# Design review: a nanobody against a DUF1272 domain-containing protein

Target, a DUF1272 domain-containing protein from Flavobacteriaceae: MAYGNHNKKISIMLEIRTVCEHCGKSLPNNSKEAMICSFECTYCKTCAQELFENVCPSCGGNFQPRPIRPKEMLVKYPPSIKKILSRKEQKQINTMKLKYVKLKPEER

Starting nanobody: QVQLVESGGGLVQPRGSLRLSCAASGFVSSIILTSWYRQAPGKEREMVSTITIKDGDTNYSDSVKGRFTISRDNAKNTVYLHMNSLKPEDTAVYYCNANTRTEEPWGQGTQVTVSS

Co-folded model of the target and the binder:
């Protein structure tokens, strides 16, 4: 569920996004490489840890490994089929890192 | 600073093959991922393929999956785009792009023309 213009959709559960939003790496439900921020932006470990240095380029929050949904629950609650690929410009990445990288996540 | 130089473009017949090269120089150890983009006249630049330098993980746009292969030679600091089964719609300037922790350098571009 979503509305137009920059409004967020409302979701009642964690959305399993199957690609890194920056580089496009496949991140299926059972991937150990998927990292999410508190707003569920999804990136691979390389982008989240190395490129973004644990500062989400959208919100500035930290990343955590995405929990893996049990296989039998995927029948009723499958991963998202939407491909979100929104490569972040280095200027946006740098701006957010400058603001937050030296602060612990709980102090941001 | 990182510099990127593309080469290997040219004129090719449909269903032909071509290999593009992206040679990196300068502070090459800073490169985290390298991508190929392309831009046809009057169109927006679009992502073609991406590779992470350390782990070698790849991604492809739907339009090139199964036809193009990205690869790396870290000893030569070079990333390749192997293009097979070329179509006239693949005609574009192909650009190499990299991300480091602080910079996103672009190459100058190399023209690929697939005759119709």
């Amino acid at each position: 569920m979503a509305y137009g213009n920059h409004n967020k959709k409302i979701s009642i559960m964690l959305e399993i996004r199957t690609v890194c939003e920056h580089c496009g790496k496949s991140l299926p439900n059972n991937s150990k490489e998927a990292m999410i921020c508190s707003f569920e932006c999804t990136y691979c470990k390389t982008c989240a840890q190395e490129l973004f240095e644990n500062v989400c380029p959208s919100c500035g929050g930290n990343f955590q490994p995405r929990p893996i949904r049990p296989k039998e629950m995927l029948v009723k609650y499958p991963p998202s089929i939407k491909k979100i690929l929104s490569r972040k410009e280095q200027k946006q990445i740098n701006t957010m890192k400058l603001k937050y990288v030296k602060l612990k996540p709980e102090e941001r | 600073q990182v510099q990127l130089v593309e080469s290997g473009g040219g004129l090719v017949q449909p269903r032909g093959s071509l290999r593009l090269s992206c040679a990196a120089s300068g502070f090459v150890s800073s490169i985290i991922l390298t991508s190929w983009y392309r831009q046809a006249p009057g169109k927006e630049r679009e992502m073609v393929s991406t590779i992470t330098i350390k782990d070698g993980d790849t991604n492809y746009s739907d339009s090139v999956k199964g036809r193009f292969t990205i690869s790396r030679d870290n000893a030569k600091n070079t990333v390749y785009l192997h293009m097979n089964s070329l179509k006239p719609e693949d005609t574009a300037v192909y650009y190499c792009n990299a991300n480091t922790r602080t910079e996103e350098p672009w190459g100058q571009g190399t023209q690929v023309t697939v005759s119709s």

The site comprised a target loop around His22 to Lys25, a helical patch around Glu50 and Leu51, and a loop bearing Arg87 that led into a helix running from Gln90 to Lys97. The nanobody's CDR1 lay against the helical patch, CDR2 reached Lys25 and Glu50, and CDR3 stretched from Glu53 to Arg87 and the helix beyond. Numbering is sequential along each chain, not by an antibody scheme.

All structures and binding changes here were computed, and none was measured in the lab. Each variant was made from, and compared with, the best design up to that point, called the template.

## 1. Asn99Gln and Glu104Gln

In CDR3, Asn99 rested on the target's Leu51 and hydrogen-bonded to Arg87 and Gln90, while Glu104 formed a salt bridge with Arg87 and lay against Gln90. Our model suggested that changing both to glutamine enhanced recognition of the target, and this variant became the template.

Gln99 kept the old contacts and, being longer, also hydrogen-bonded to the target's His22. Gln104 traded the salt bridge for hydrogen bonds to the target backbone at Lys88 and Gln90, plausibly because an amide can donate as well as accept. Elsewhere, the nanobody's Asp62 paired with the target's Lys83. Neither substitution could be credited alone.

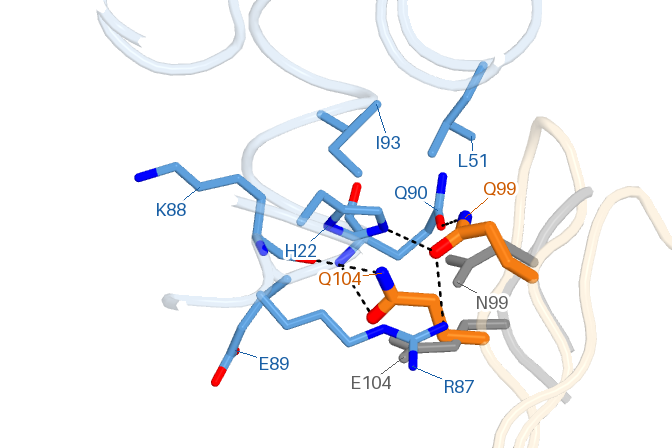
Asn99Gln and Glu104Gln near the target's His22, Leu51, Arg87 and Gln90, with old side chains gray, new ones orange and target residues blue. Only one of the repeated predictions is pictured each time, with dashes for its possible hydrogen bonds; the description keeps to bonds found in a majority of the models.

## 2. Asp57Tyr

Asp57, in CDR2, formed a salt bridge with the target's Lys25. Our model estimated that Asp57Tyr left binding essentially unchanged, so the template stayed.

The tyrosine lay against Lys25 and Ser26, while the nanobody's Asn59 lost contacts with Gly24 and Lys25. The ring's packing may have roughly offset the lost interactions.

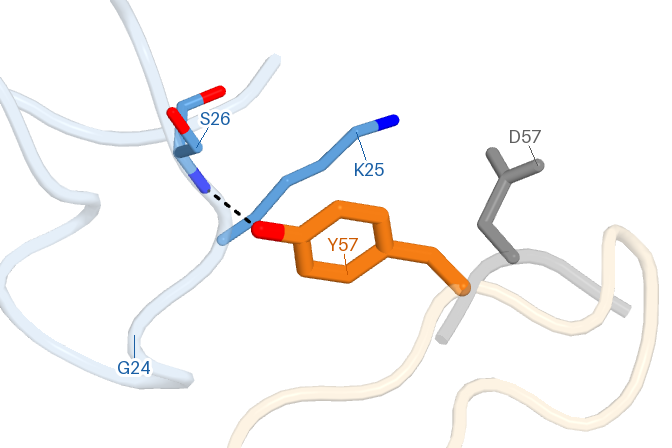
Asp57Tyr beside the target's Gly24, Lys25 and Ser26.

## 3. Thr102Tyr and Glu103Thr

These CDR3 residues made only glancing contact, Thr102 with the target's Gln90 and Asn94, and Glu103 with Gln90. In the Thr102Tyr/Glu103Thr variant, predicted recognition was about the same, and the template was retained.

Tyr102 hydrogen-bonded to Asn94 through its backbone, which needs no particular side chain, and Thr103 still only grazed Gln90. Both side chains appeared peripheral.

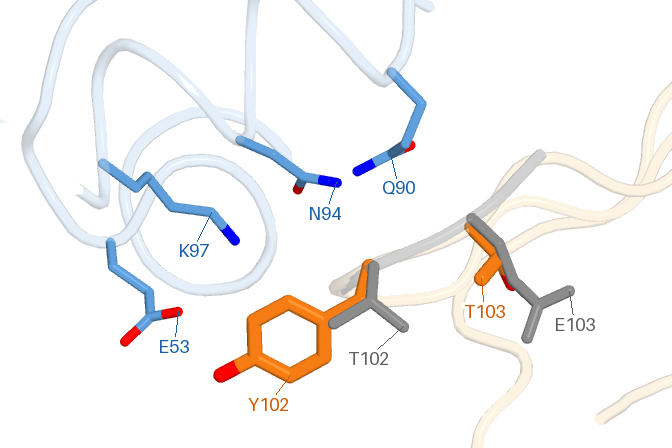
Thr102Tyr and Glu103Thr near the target's Gln90, Asn94 and Lys97.

## 4. Thr102Tyr and Gln104Asn

Thr102 brushed the target's Gln90 and Asn94, while Gln104 lay against Gln90 and bonded to the backbone of Lys88 and Gln90. The Thr102Tyr/Gln104Asn variant was predicted to bind worse and was set aside.

Tyr102 again bonded to Asn94. Asn104 hydrogen-bonded to Arg87 but no longer to the target backbone, and the nanobody's Asp62 lost its salt bridge to Lys83. Since Tyr102 had been tolerated in variant 3, the shorter amide at 104 was the likelier cause.

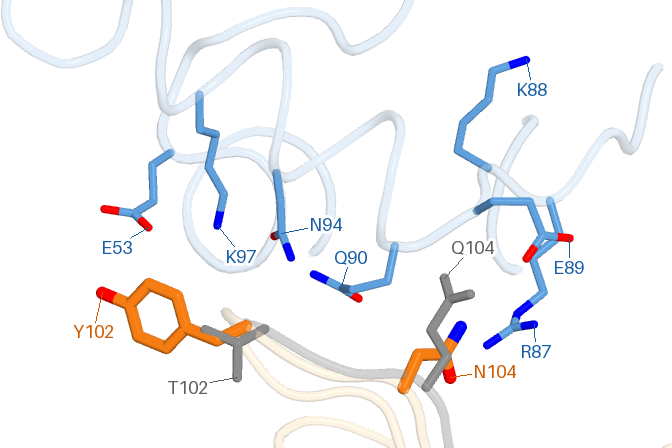
Thr102Tyr and Gln104Asn near the target's Arg87, Lys88, Gln90 and Asn94.

## 5. Val28Thr

Val28, in CDR1, had no stable contact with the target. Our model suggested that Val28Thr enhanced recognition, and the variant became the template.

Thr28 made no stable contact either, although the nanobody's Arg101 now packed against the target's Glu50. The contacts did not explain the gain, which may have been an indirect effect of loop shape.

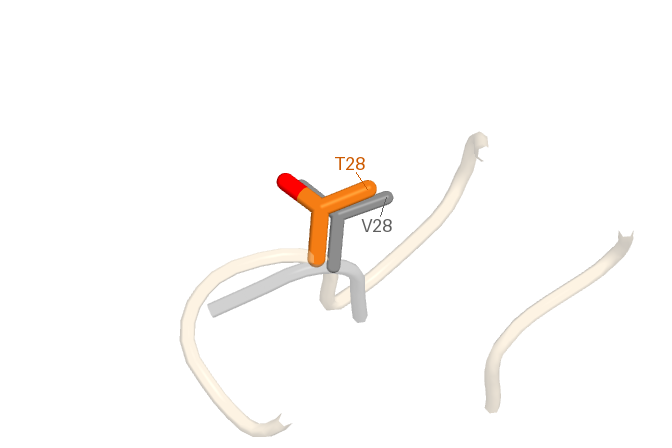
Val28Thr, with no target residue near enough to be drawn.

## 6. Gln104Asp

Gln104 rested against the target's Arg87 and Gln90 and hydrogen-bonded to the backbone of Lys88 and Gln90. Our model estimated that Gln104Asp sharply diminished binding, so it was not kept.

The complex could not be placed reliably, leaving no new contacts to read. Aspartate is shorter than glutamine and lacks its hydrogen-bond donor, so it probably could not replace the bonds to the backbone, even with a positive arginine nearby.

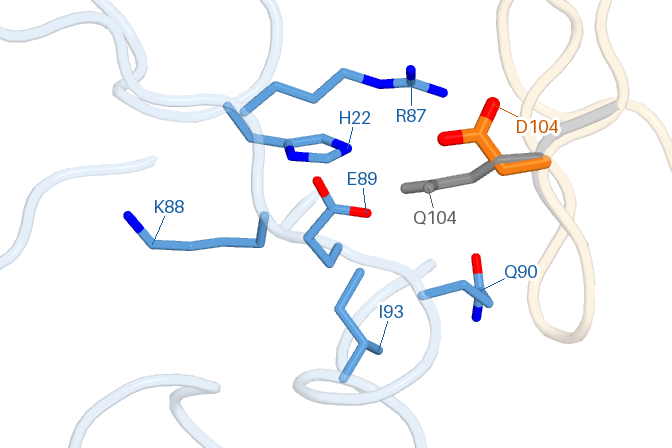
Gln104Asp laid onto the template's pose, near the target's Arg87, Lys88 and Gln90.

## 7. Arg101Thr and Gln104Glu

Arg101, in CDR3, formed a salt bridge with the target's Glu53, packed on Glu50 and bonded to its backbone, and used its own backbone to bond to Gln90 and Lys97. Gln104 held the target's Arg87 to Gln90 stretch. In the Arg101Thr/Gln104Glu variant, predicted recognition was far poorer, and the template stayed.

No dependable pose emerged. Glu104 had been accommodated in the starting design, so suspicion fell mainly on removing a long, positive side chain from beside two target glutamates, though reverting position 104 may have contributed.

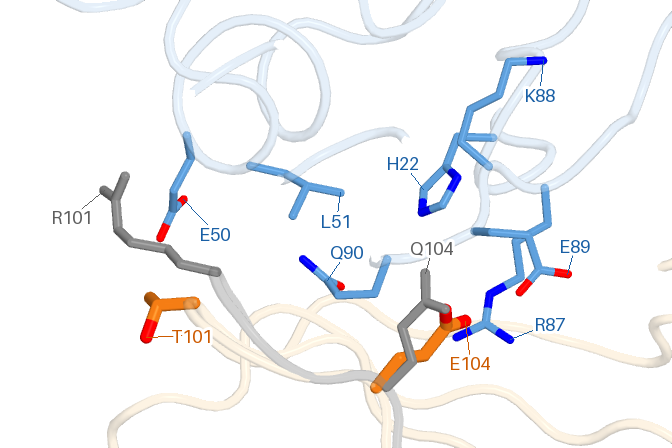
Arg101Thr and Gln104Glu laid onto the template's pose, near the target's Glu50, Leu51, Arg87 and Gln90.

## 8. Thr52Ile

Thr52, in CDR2, did not consistently touch the target. The Thr52Ile variant was predicted to bind better and became the template.

Ile52 packed against the target's Thr46, and the nanobody's Lys54 regained the salt bridge to Glu50 seen in the starting design. A slightly larger, nonpolar side chain probably closed a small gap against the helix.

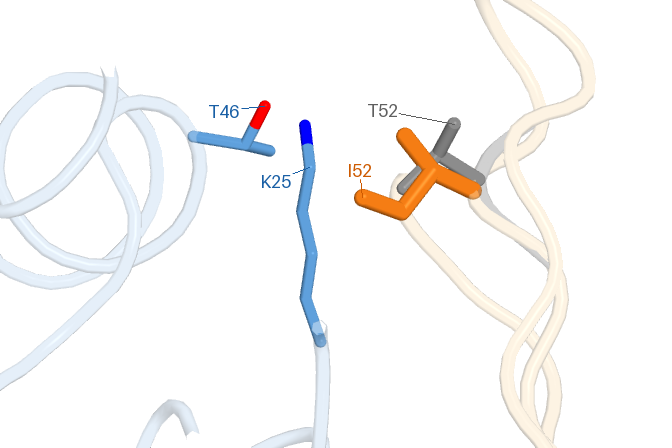
Thr52Ile near the target's Lys25 and Thr46.

## 9. Arg101Asp and Glu103Asp

Arg101 engaged the target's Glu50, Glu53, Gln90 and Lys97, whereas Glu103 only skimmed Gln90. Our model suggested that changing both to aspartate severely hindered recognition, and the pair was dropped.

The model found no convincing arrangement of the complex. Repulsion between Asp101 and the target's Glu50 and Glu53 was the likeliest reason, although that substitution was not tested alone.

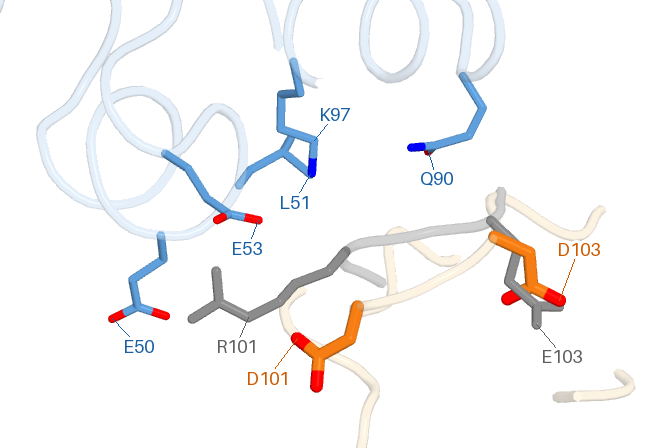
Arg101Asp and Glu103Asp laid onto the template's pose, near the target's Glu50, Glu53, Gln90 and Lys97.

## 10. Leu33Glu and Glu103Ser

Leu33, in CDR1, lightly touched the target's Cys23, Cys47 and Arg87, and Glu103 lightly touched Gln90. Our model estimated that Leu33Glu with Glu103Ser greatly diminished binding, so the template stayed.

Glu33 formed a salt bridge with Arg87, but the nanobody's framework residue Met47 lost its packing on Cys23. Ser103 remained marginal. Burying a charge beside the target's cysteines probably cost more than the salt bridge returned, though the two substitutions were not separated.

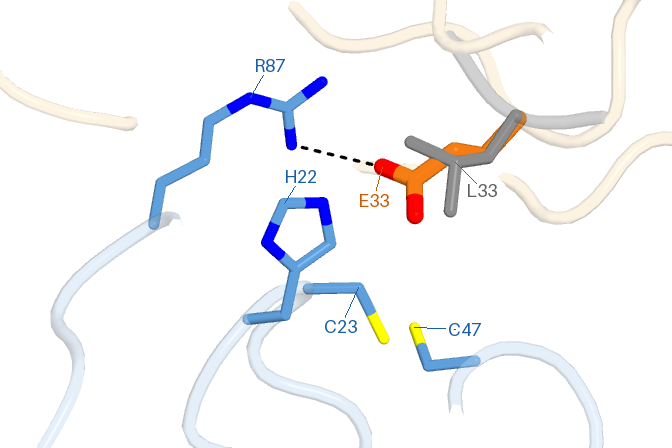
Leu33Glu among the target's His22, Cys23, Cys47 and Arg87.

## 11. Asp55Tyr and Arg101Lys

Asp55, in CDR2, made no lasting target contact, while Arg101 bonded to the target's Glu50, Glu53, Gln90 and Lys97. In the Asp55Tyr/Arg101Lys variant, predicted recognition was better, and it became the template.

Tyr55 hydrogen-bonded to Glu50, which lost its salt bridge to the nanobody's Lys54, and Leu33 settled onto the target's Cys23. Lys101 kept the backbone bonds to Gln90 and Lys97 but not the contacts with Glu50 and Glu53, so the Glu53 salt bridge was dispensable here. The gain may have come from replacing an acid with a hydrogen-bond donor near Glu50, but neither substitution was isolated.

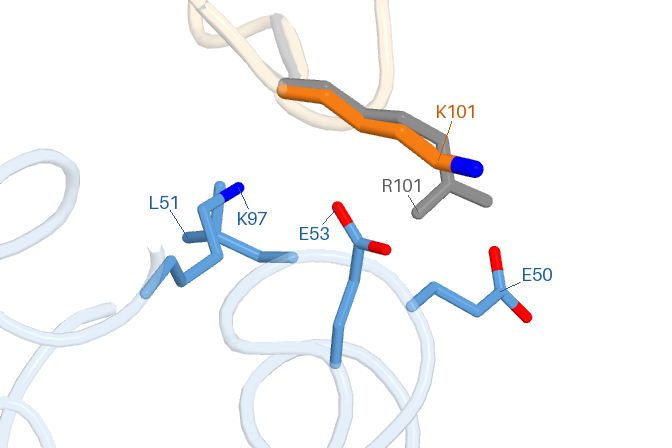
Arg101Lys near the target's Glu50, Leu51, Glu53 and Lys97.

## 12. Ile52Thr and Lys101Trp

Ile52 rested on the target's Thr46, and the backbone of Lys101 bonded to Gln90 and Lys97. The Ile52Thr/Lys101Trp variant was predicted to bind far worse and was discarded.

Its pose was too uncertain to interpret. Reverting position 52 undid an earlier gain, but previous templates had docked with threonine there. A bulky, uncharged ring at 101 was therefore the stronger suspect.

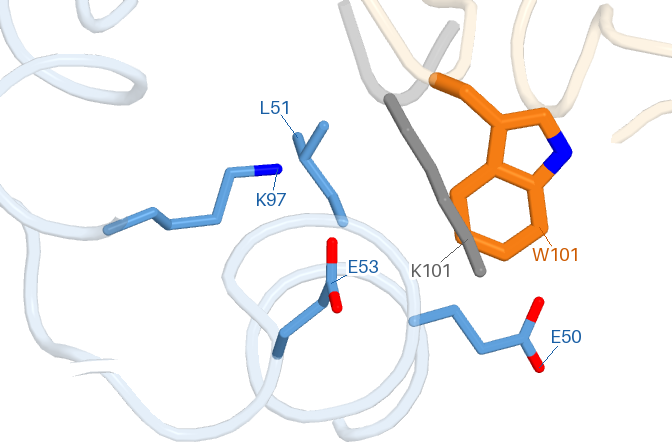
Lys101Trp laid onto the template's pose, near the target's Glu50, Glu53 and Lys97.

## 13. Leu33Val

Leu33 packed against the target's Cys23. Our model suggested that Leu33Val strongly hindered recognition, and leucine was kept.

Val33 still touched Cys23, while the nanobody's Asn59 shifted its hydrogen bond from the backbone of Cys23 to that of Gly24. The shorter, beta-branched side chain may have seated this target loop differently, but such small contact changes did not account for so large a loss.

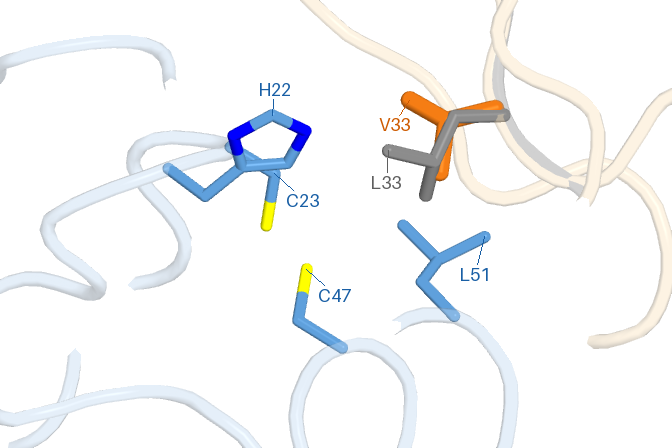
Leu33Val among the target's His22, Cys23, Cys47 and Leu51.

## 14. Ile52Tyr

Ile52 lay against the target's Thr46. Our model estimated that Ile52Tyr greatly diminished binding, so the template stayed.

Tyr52 reached Cys23 and Lys25 as well as Thr46. Its neighbors lost out, however: the nanobody's Leu33 no longer packed on Cys23, Asp57 no longer packed on Lys25, and Tyr55 lost its bond to Glu50. The ring probably overfilled a space that suited isoleucine.

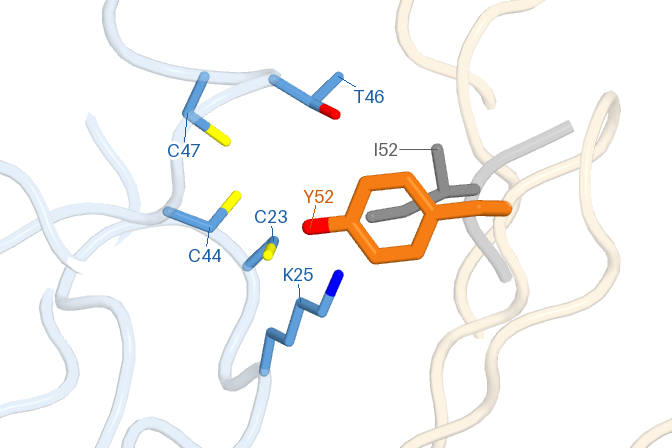
Ile52Tyr among the target's Cys23, Lys25, Thr46 and Cys47.

## 15. Leu33Ala

This substitution trimmed the leucine that rested on the target's Cys23 to a methyl group. In the Leu33Ala variant, predicted recognition was poorer, and it was not adopted.

Ala33 had no stable target contact, consistent with lost nonpolar packing. The penalty was smaller than with valine, suggesting that shape mattered here as well as size.

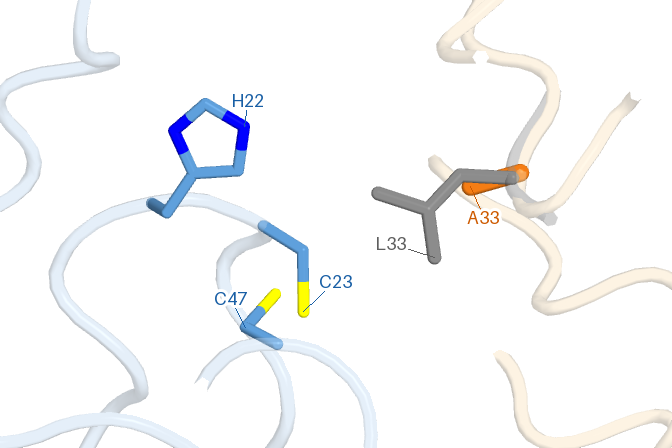
Leu33Ala near the target's His22, Cys23 and Cys47.

## 16. Asn97Ser

Asn97, in CDR3, hydrogen-bonded to the target's Arg87. The Asn97Ser variant was predicted to bind worse, and the template was retained.

Ser97 kept that bond, but contacts shifted elsewhere. The nanobody's Leu33 and Gln104 lost packing on Cys23 and Glu89 respectively, while Ile32 gained contact with Glu50 and Thr102 with Asn94. The smaller side chain may have let the interface settle less favorably.

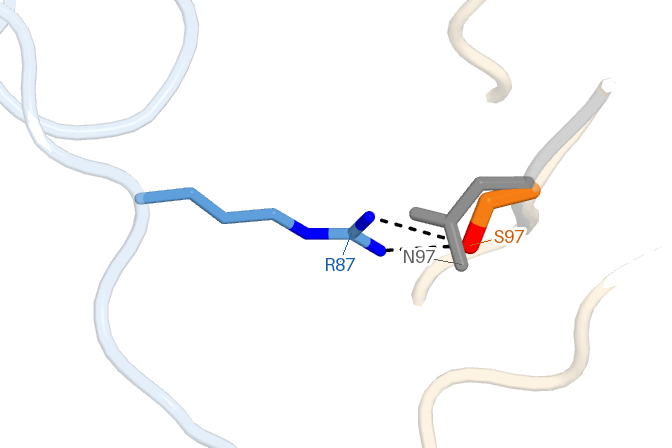
Asn97Ser beside the target's Arg87.

## The final design and what the target wants

The best design was variant 11, carrying Val28Thr, Thr52Ile, Asp55Tyr, Asn99Gln, Arg101Lys and Glu104Gln. It had a confidently modelled interface and was predicted to bind far better than the starting nanobody.

Final sequence: QVQLVESGGGLVQPRGSLRLSCAASGFTSSIILTSWYRQAPGKEREMVSTIIIKYGDTNYSDSVKGRFTISRDNAKNTVYLHMNSLKPEDTAVYYCNAQTKTEQPWGQGTQVTVSS

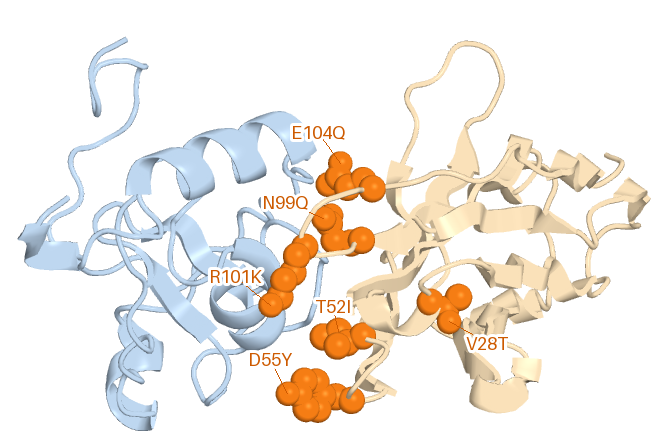
The final complex, with the target pale blue, the nanobody pale orange and side chains that differ from the start as orange spheres.

The predictions favored closely fitted nonpolar side chains against the target's Cys23 and Thr46: leucine at nanobody position 33 and isoleucine at 52. Around the target's His22 and the Arg87 to Gln90 stretch, they favored neutral amides, namely Asn97, Gln99 and Gln104. Near the acidic Glu50 and Glu53, they favored lysine or arginine at nanobody position 101, with Tyr55 bonding to Glu50, although changes at 55, 99 and 101 were only tested in pairs. Thr28 was favored for unclear reasons, and positions 57, 102 and 103 showed some latitude.

The predictions argued against smaller or charged residues at 33, a tyrosine ring at 52, serine at 97, shorter side chains at 104, and probably any loss of the long, positive side chain at 101. An added contact or salt bridge was not favored when it came at the expense of the surrounding fit.